# Reshaping a nanobody against a flavin reductase-like protein

The target is a flavin reductase like domain-containing protein from Candidatus Altarchaeales: MEIQNFYKLLAPRPVVLISTIDGNGNSDAAPYSFIMPVSQNPPLIGFSSVNTRKTLKNIRETKEFVVNIPTEEILPDLWKCAQYSGNERNDKISYANLTAEKSGKVNVPRIKECMAWIECRFFFEKEFNDRVLVVGEVVECEGKEGICPLHIGGNKFGISSRRLTV

The starting nanobody: QLQLVETGGGLVKPGGSLRLSCVVSGFTGKYYILAWVRQAPGKELEWVSSIQVEFGDTYYEDSVKGRFTISTDNAKNTLYLQMSSLKPEDTAVYYCARALRARDDLTFDHWGQGTQVTVSS

In silico complex, binder last:
């Protein structure tokens, strides 16, 4: 395995939809699996974005984003969000047959069909050659119990079906 | 070309009513906040009211609750402030402004030129 493929050994990873708005108030949504909790106090969540993504441009402009926790049921709609750039579609949420609804603390819409929402304000970023680590401070969260889908690679996903108590 | 143009200011007696309008043009999206901000003579800017345009959530400064109503007419791209039970303390220049962040972190990136409201007996 080439060293640049190291991340495949960490599969599967949770997959989320990140919604944002641009400087004109147009919404965007894209899936991410390079995501992790960073800290509990302060409450911080981080994700890694390719440095050319509309998600990153939007966050730099408007300083807010929502991490939307999908269900298994909406994975096909999540994949639609991955197939088109936000620069090609001004309303990717609607295009993907998903519904924008108001968030509690941020202006960025959340995705109604998701089971949980983590509302974030920009905290800091770190740029690398190909990617930017974006860290957000969690200002609101809401959700239902459920199993976050897992990203295996490409268009392949899974869910946890076996649980162990140790 | 982003523009906010206020109209509807004037002279009114205490206890009277007035409706301010703000025509919004040049915005391509729908996920933004419009607000009324006022400046009384010799005072700092004071946030009065705001509305999230797409979802219709409204917020008011405590001193205007029950007297002022913020609304939008999306077909006309117009923001309104209906003011009633006006007091001399409401005398100010009223500005229409836009924010892209939630009401707890309002930073206004576009402003109108303002309209004068004078409440005088």
């Amino acid at each position: 395995m080439e060293i640049q493929n190291f991340y495949k050994l960490l599969a599967p990873r949770p997959v989320v939809l990140i919604s944002t708005i641009d400087g004109n108030g147009n919404s965007d949504a894209a899936p991410y699996s390079f995501i992790m909790p960073v800290s509990q106090n302060p409450p911080l969540i981080g994700f890694s974005s390719v440095n050319t993504r509309k998600t990153l441009k939007n966050i730099r402009e408007t300083k807010e984003f929502v991490v939307n926790i999908p269900t298994e049921e909406i994975l096909p709609d999540l994949w639609k969000c991955a197939q088109y750039s936000g620069n090609e579609r001004n309303d990717k949420i609607s295009y993907a047959n998903l519904t924008a609804e108001k968030s509690g603390k941020v202006n960025v819409p959340r995705i109604k069909e998701c089971m949980a929402w983590i509302e974030c304000r920009f905290f800091f970023e770190k740029e690398f050659n190909d990617r930017v680590l974006v860290v957000g401070e969690v200002v609101e969260c809401e959700g239902k119990e459920g199993i976050c889908p897992l990203h295996i690679g490409g268009n392949k996903f899974g869910i946890s079906s076996r649980r162990l108590t140790v | 070309q982003l523009q906010l143009v206020e109209t509807g200011g004037g002279l009114v007696k205490p206890g009277g009513s007035l409706r301010l309008s703000c025509v919004v043009s040049g915005f391509t999206g729908k996920y933004y906040i419009l607000a009324w901000v006022r400046q009384a003579p010799g005072k700092e800017l004071e946030w009065v009211s705001s509305i999230q345009v797409e979802f219709g959530d409204t917020y008011y400064e405590d001193s205007v609750k029950g007297r002022f109503t913020i609304s939008t007419d999306n077909a006309k791209n117009t923001l309104y402030l209906q003011m009633s039970s006006l007091k001399p303390e409401d005398t100010a220049v009223y500005y229409c402004a836009r924010a892209l962040r939630a009401r707890d972190d309002l930073t206004f990136d576009h402003w109108g030129q303002g309209t004068q409201v004078t409440v005088s007996s």

Numbering is sequential along each chain, not by an antibody scheme. The site is mostly loops and strands, around target residues 21–27, 62–64 and 100–109. The binder's CDR1 hydrogen-bonds to the backbone of target N24 and G25, CDR2 lies by target K102, and CDR3 stretches from target G23 to K105.

All structures and outcomes here are computed, with no measured affinities behind them. Each step changes the parent, the best binder so far.

## 1. What do G29A and D57E do?

The pair scores far below the parent. Binder G29 shares a backbone hydrogen bond with target N24, and binder D57 forms a salt bridge with target K102. The variant cannot be placed reliably, and this step cannot separate the two changes.

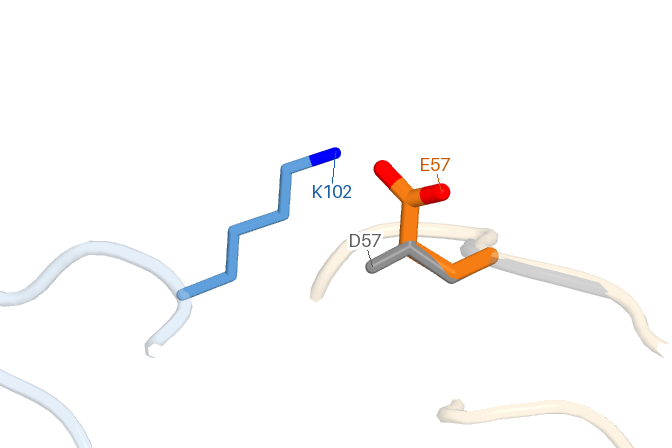
D57E is overlaid on the parent's pose near target K102, with the old side chain gray, the new orange and the target blue. Throughout, dashed lines are the polar contacts of just the one model drawn; the discussion ignores those that don't recur across predictions.

## 2. How do I33N and R101Y fare?

Predicted affinity falls sharply. In the parent, I33 rests on target N107, while R101 hydrogen-bonds to target T62 and lies along K63 and E64. No dependable binding mode remains to show which change is responsible.

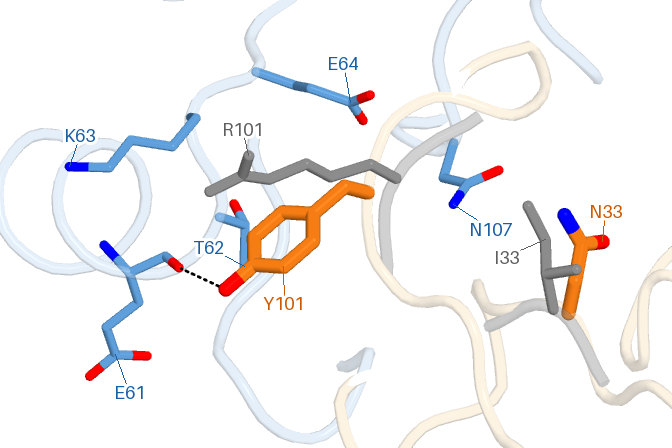
R101Y and I33N with target E61–E64 and N107.

## 3. What follows from Y31R?

The change is computed to be strongly unfavorable. Binder Y31 nestles among target I21, G25, S27, A100 and P109; with arginine, the placement becomes uncertain. This largely nonpolar patch probably suits a ring better than a flexible, charged chain.

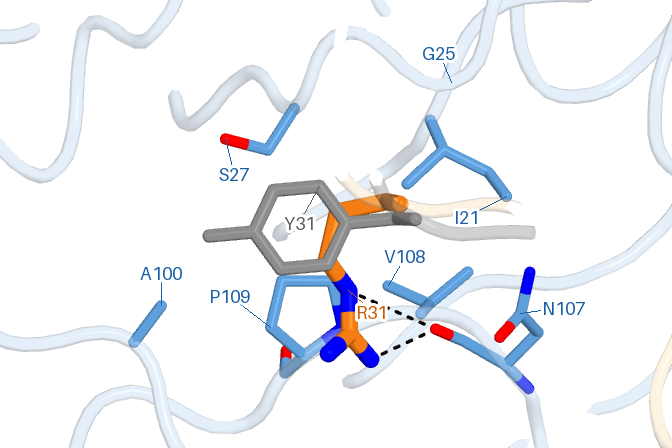
Y31R among target I21, G25, S27, A100 and P109.

## 4. What about Y32F, Q52G, A102G and T107E?

Predicted affinity rises, and all four are carried forward. Binder G52 gives up a hydrogen bond to target N107, which binder F32 still only grazes. Binder G102 keeps its backbone bond to target E64 but leaves V106, and binder E107 makes no lasting contact.

Elsewhere, binder D57 loses its salt bridge, while binder R103 settles against target K102 and K105, bonding backbone to backbone with the latter. Glycine may let CDR3 fit closer, though no change is tested alone.

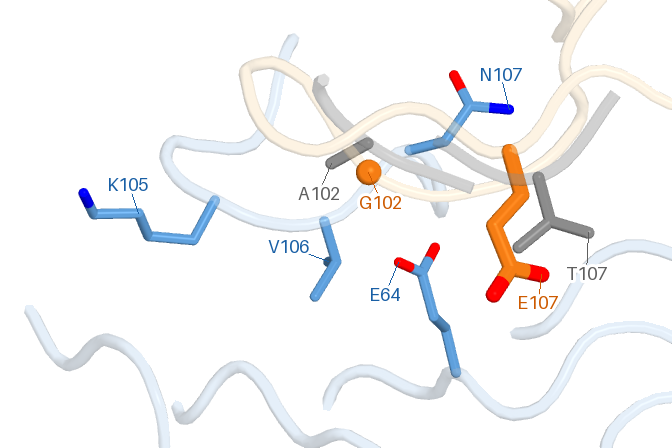
A102G and T107E with target E64 and K105–N107.

## 5. Do E54A and L106P matter?

The variant scores above the parent and replaces it. Neither position holds a steady target contact before or after, and binder K30 loses a salt bridge to target D91. The contacts do not explain the gain.

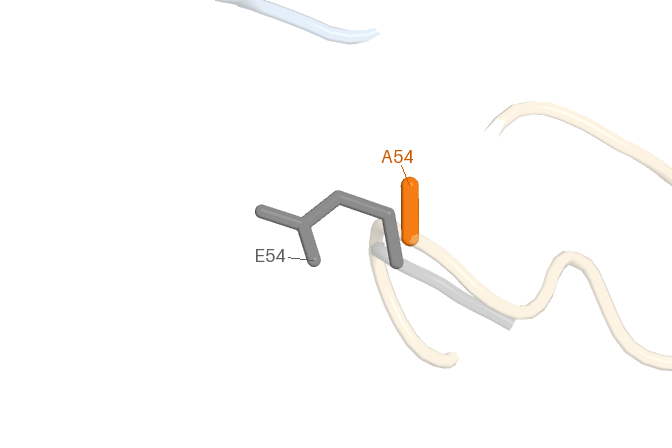
E54A, with no target residue close enough to draw.

## 6. What comes of F32Y, G52Q, G102A and R103P?

Together they are computed to be unfavorable. Binder Q52 regains its bond to target N107, which binder Y32 brushes, but binder A102 loses its bond there. Binder P103 touches target K105–N107 without arginine's hydrogen bonds to the backbone of target S103, K105 and V106. Proline cannot donate hydrogen bonds, a plausible part of the cost.

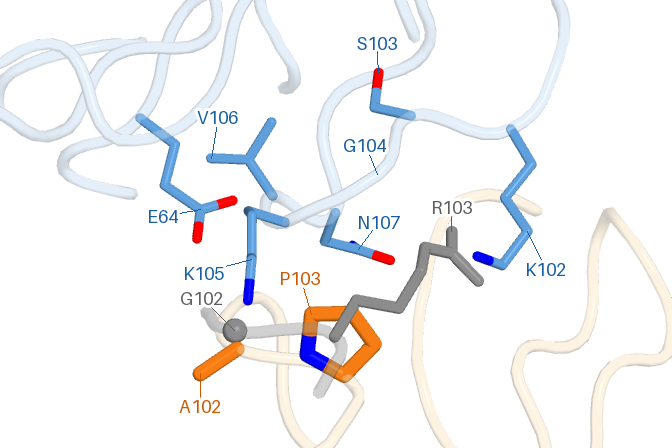
R103P and G102A with target E64 and K102–N107.

## 7. How do Y31F, F32Y, G52Q and D104F compare?

They score below the parent. Binder F31 fills the same patch as tyrosine, Y32 stays peripheral, and Q52 again bonds to target N107. Binder F104 forfeits aspartate's salt bridge to target K105 and merely skims G104. The lost charge pair is a reasonable, unproven suspect.

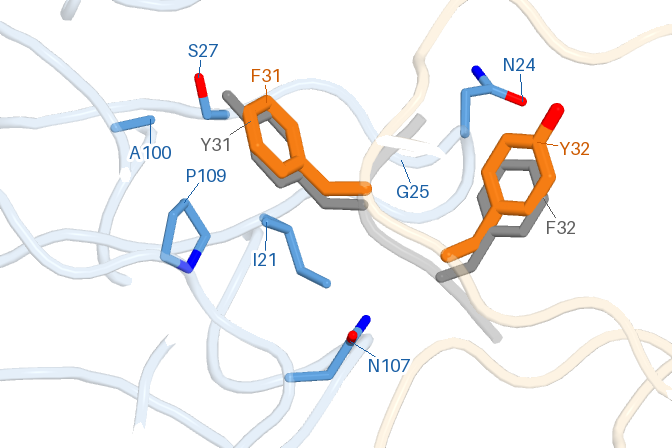
Y31F and F32Y with target I21, N24, G25, S27, A100, N107 and P109.

## 8. What happens with K30L, F55E, R101T and R103Q?

Predicted affinity falls steeply, and no trustworthy complex emerges. In the parent, K30 bonds to the backbone of target G25, F55 covers target A100–K102, and the arginines engage target E61–E64 and the loop around K105. Glutamate beside target E101 could be repelled, but any of the changes may contribute.

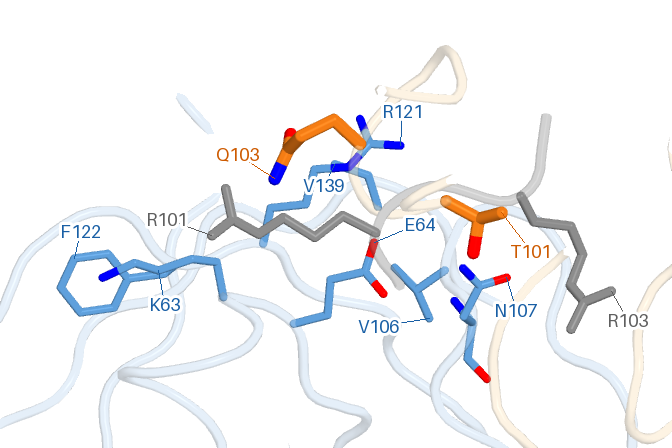
R103Q and R101T overlaid on the parent's pose, with target K63, E64, V106, N107 and R121.

## 9. Where do T28D, G29Y, Y31I and G102Y lead?

This set scores far below the parent and has no reliable placement. The parent's T28 and G29 bond to the target's N24–N26 stretch, its Y31 fills the patch by target I21, and its G102 bonds to target E64 and N107. Replacing both glycines with rings may crowd these close backbone approaches.

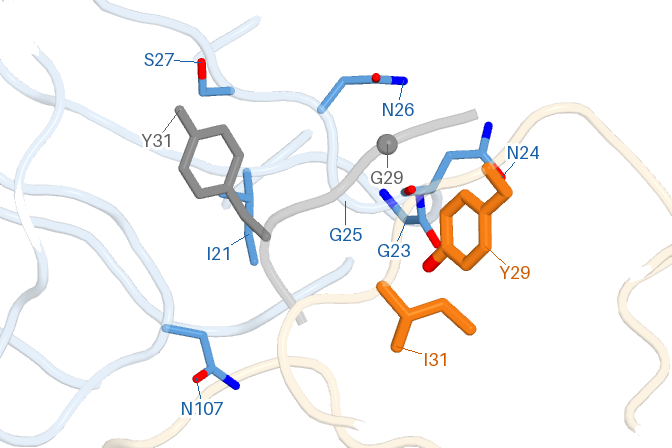
Y31I and G29Y overlaid on the parent's pose, with target I21, G23–S27 and N107.

## 10. What do R98K, L100K, R101S and G102D bring?

They are computed to be highly unfavorable, leaving the binding mode unresolved. The original residues face target G23, E61–E64 and N107. Possibly lysine is too polar for leucine's place, or aspartate is repelled by target E64.

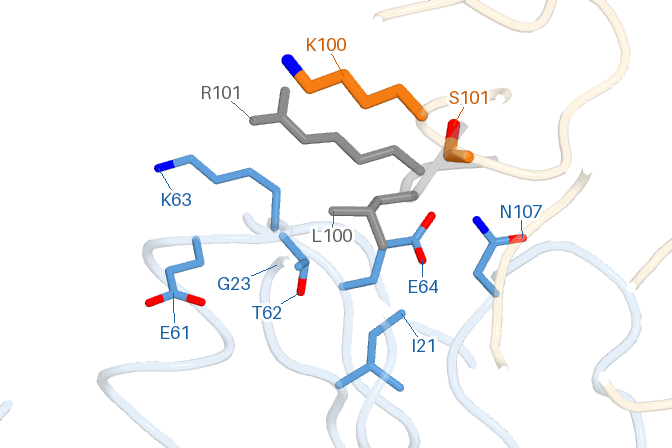
R101S and L100K with target I21, G23, E61–E64 and N107.

## 11. How does R101L fare alone?

Predicted affinity falls. Arginine lies along target T62–E64 and hydrogen-bonds to the E61 backbone. Leucine keeps target E64 and reaches R121 but loses the rest, suggesting that this polar stretch prefers a long side chain with hydrogen-bond donors.

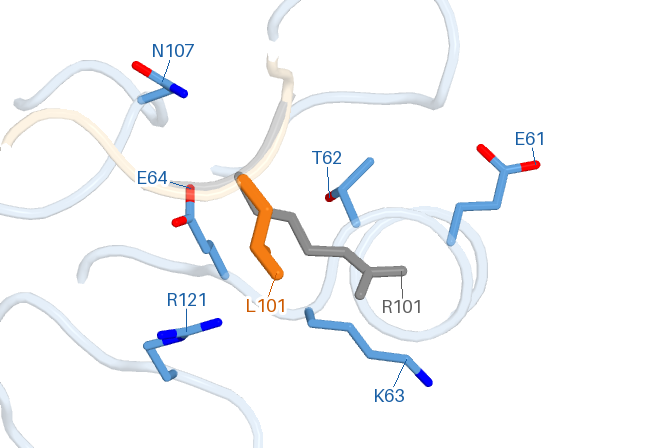
R101L with target E61–E64 and R121.

## 12. What does F55W do?

It scores about level with the parent and is not kept. Tryptophan retains target A100–K102 and adds P109, while binder D57 slips off target K102. The site appears to accept either ring.

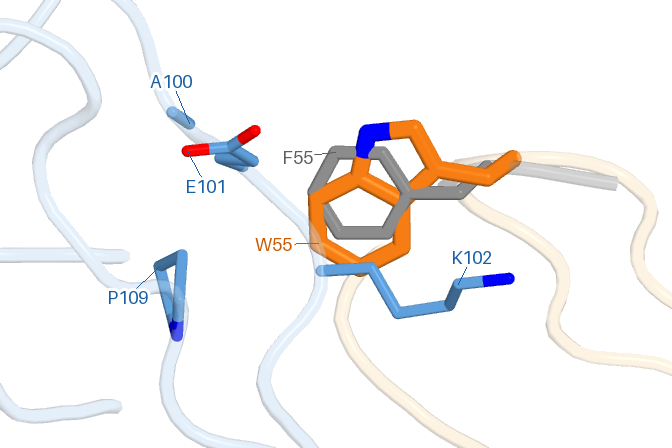
F55W with target A100–K102 and P109.

## 13. What about G29A by itself?

Predicted affinity falls drastically, and the binder no longer docks convincingly. The backbone of binder G29 bonds to target N24 and N26. Even a methyl group may obstruct that approach or disfavor a backbone shape open to glycine. This change could by itself account for step 1.

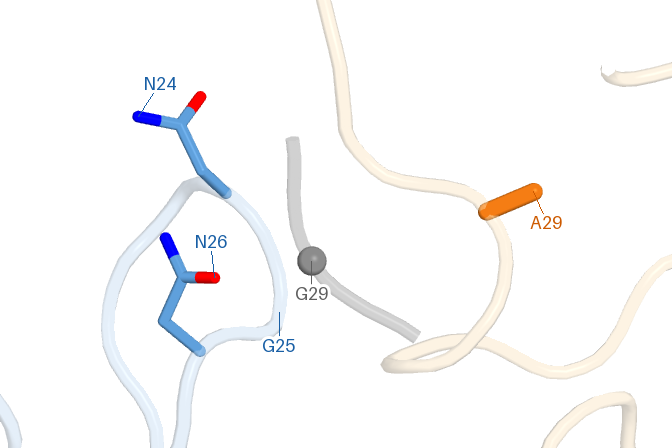
G29A overlaid on the parent's pose beside target N24–N26.

## 14. What results from F32S, F55N, L100N and D104Q?

The combination scores far below the parent, with no clear binding arrangement. The parent's F32 hardly meets the target, but its F55 and L100 lean on target A100–K102 and G23 respectively, and its D104 pairs with target K105. Shedding both nonpolar surface and that charge probably removes too much support.

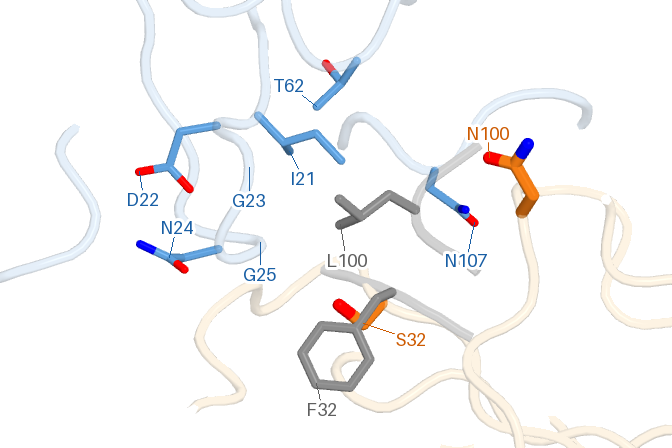
L100N and F32S overlaid on the parent's pose, with target I21–G25, T62 and N107.

## 15. Does L100I make a difference?

It is computed to be favorable, and the variant becomes the parent. Isoleucine keeps leucine's contact with target G23 and backbone bond to N107, and adds target I21 and T62. Binder R98 and A99 gain hydrogen bonds to target G23 and N107, respectively. Branching nearer the backbone seems to seat the loop more snugly.

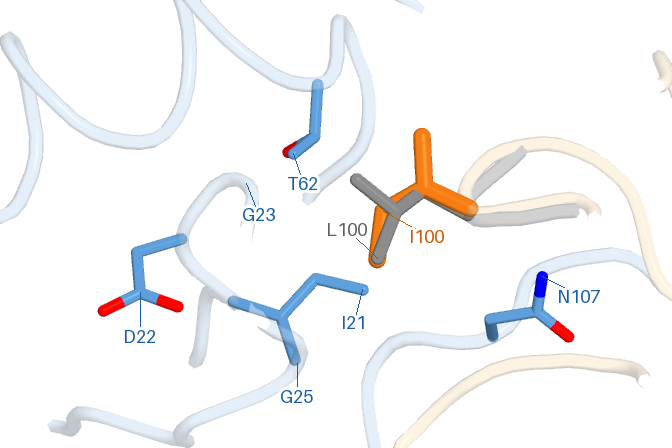
L100I with target I21–G23, G25, T62 and N107.

## 16. How do F55W and G102L combine?

The pair scores far below the parent. Binder W55 trades target A100 for P109. Binder L102 touches target V106 and N107 but loses glycine's backbone bonds to target E64 and N107, and binder A99 loses its bond too. Since F55W is roughly neutral in step 12, leucine is the likelier cause.

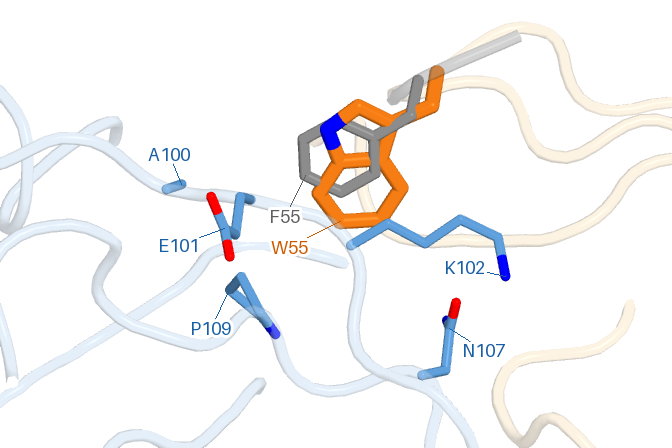
F55W with target A100–K102, N107 and P109.

## 17. What is the effect of I100M and D104M?

Predicted affinity falls. Binder M100 keeps target G23 and T62 but loses I21, and binder M104 cannot form the salt bridge to target K105. Binder A99 and G102 also lose bonds to target N107. New contacts elsewhere apparently do not compensate, and either change could be responsible.

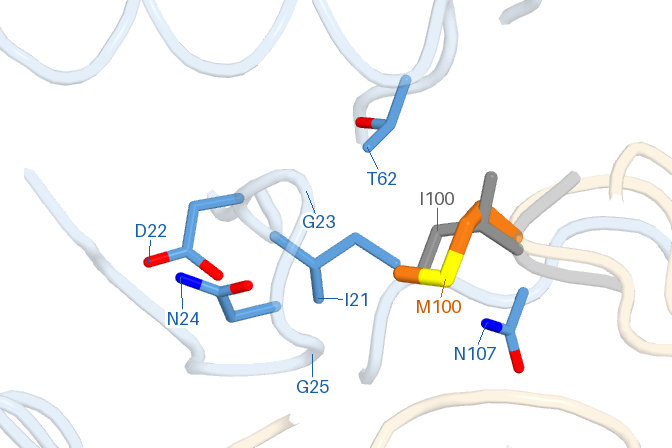
I100M with target I21–G25, T62 and N107.

## What this target wants

The best design comes from step 15 and scores far above the start, with a confidently predicted interface. It carries Y32F, Q52G, E54A, L100I, A102G, L106P and T107E.

Its sequence: QLQLVETGGGLVKPGGSLRLSCVVSGFTGKYFILAWVRQAPGKELEWVSSIGVAFGDTYYEDSVKGRFTISTDNAKNTLYLQMSSLKPEDTAVYYCARAIRGRDDPEFDHWGQGTQVTVSS

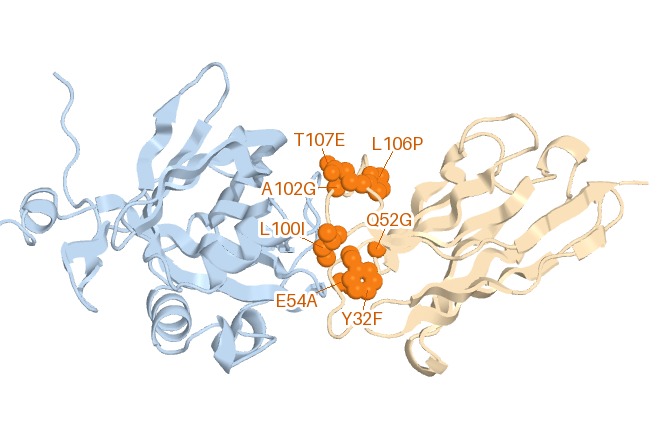
The final complex, with the target pale blue, the binder pale orange and side chains that differ from the start as orange spheres.

In the binder's CDR1, the predictions favor glycine at 29, against the target backbone, and an aromatic ring at 31, on the patch around target I21 and P109. In CDR2 they accept phenylalanine or tryptophan at 55.

In CDR3 they favor isoleucine at 100 and arginine at 101, each supported by a single change. Combined changes point less firmly to glycine at 102, arginine at 103 for backbone hydrogen bonds, and aspartate at 104 opposite target K105.

The predictions argue against enlarging binder G29, putting bulk at 102, placing arginine at 31, or trading CDR3's hydrogen bonds and salt bridge for nonpolar contact.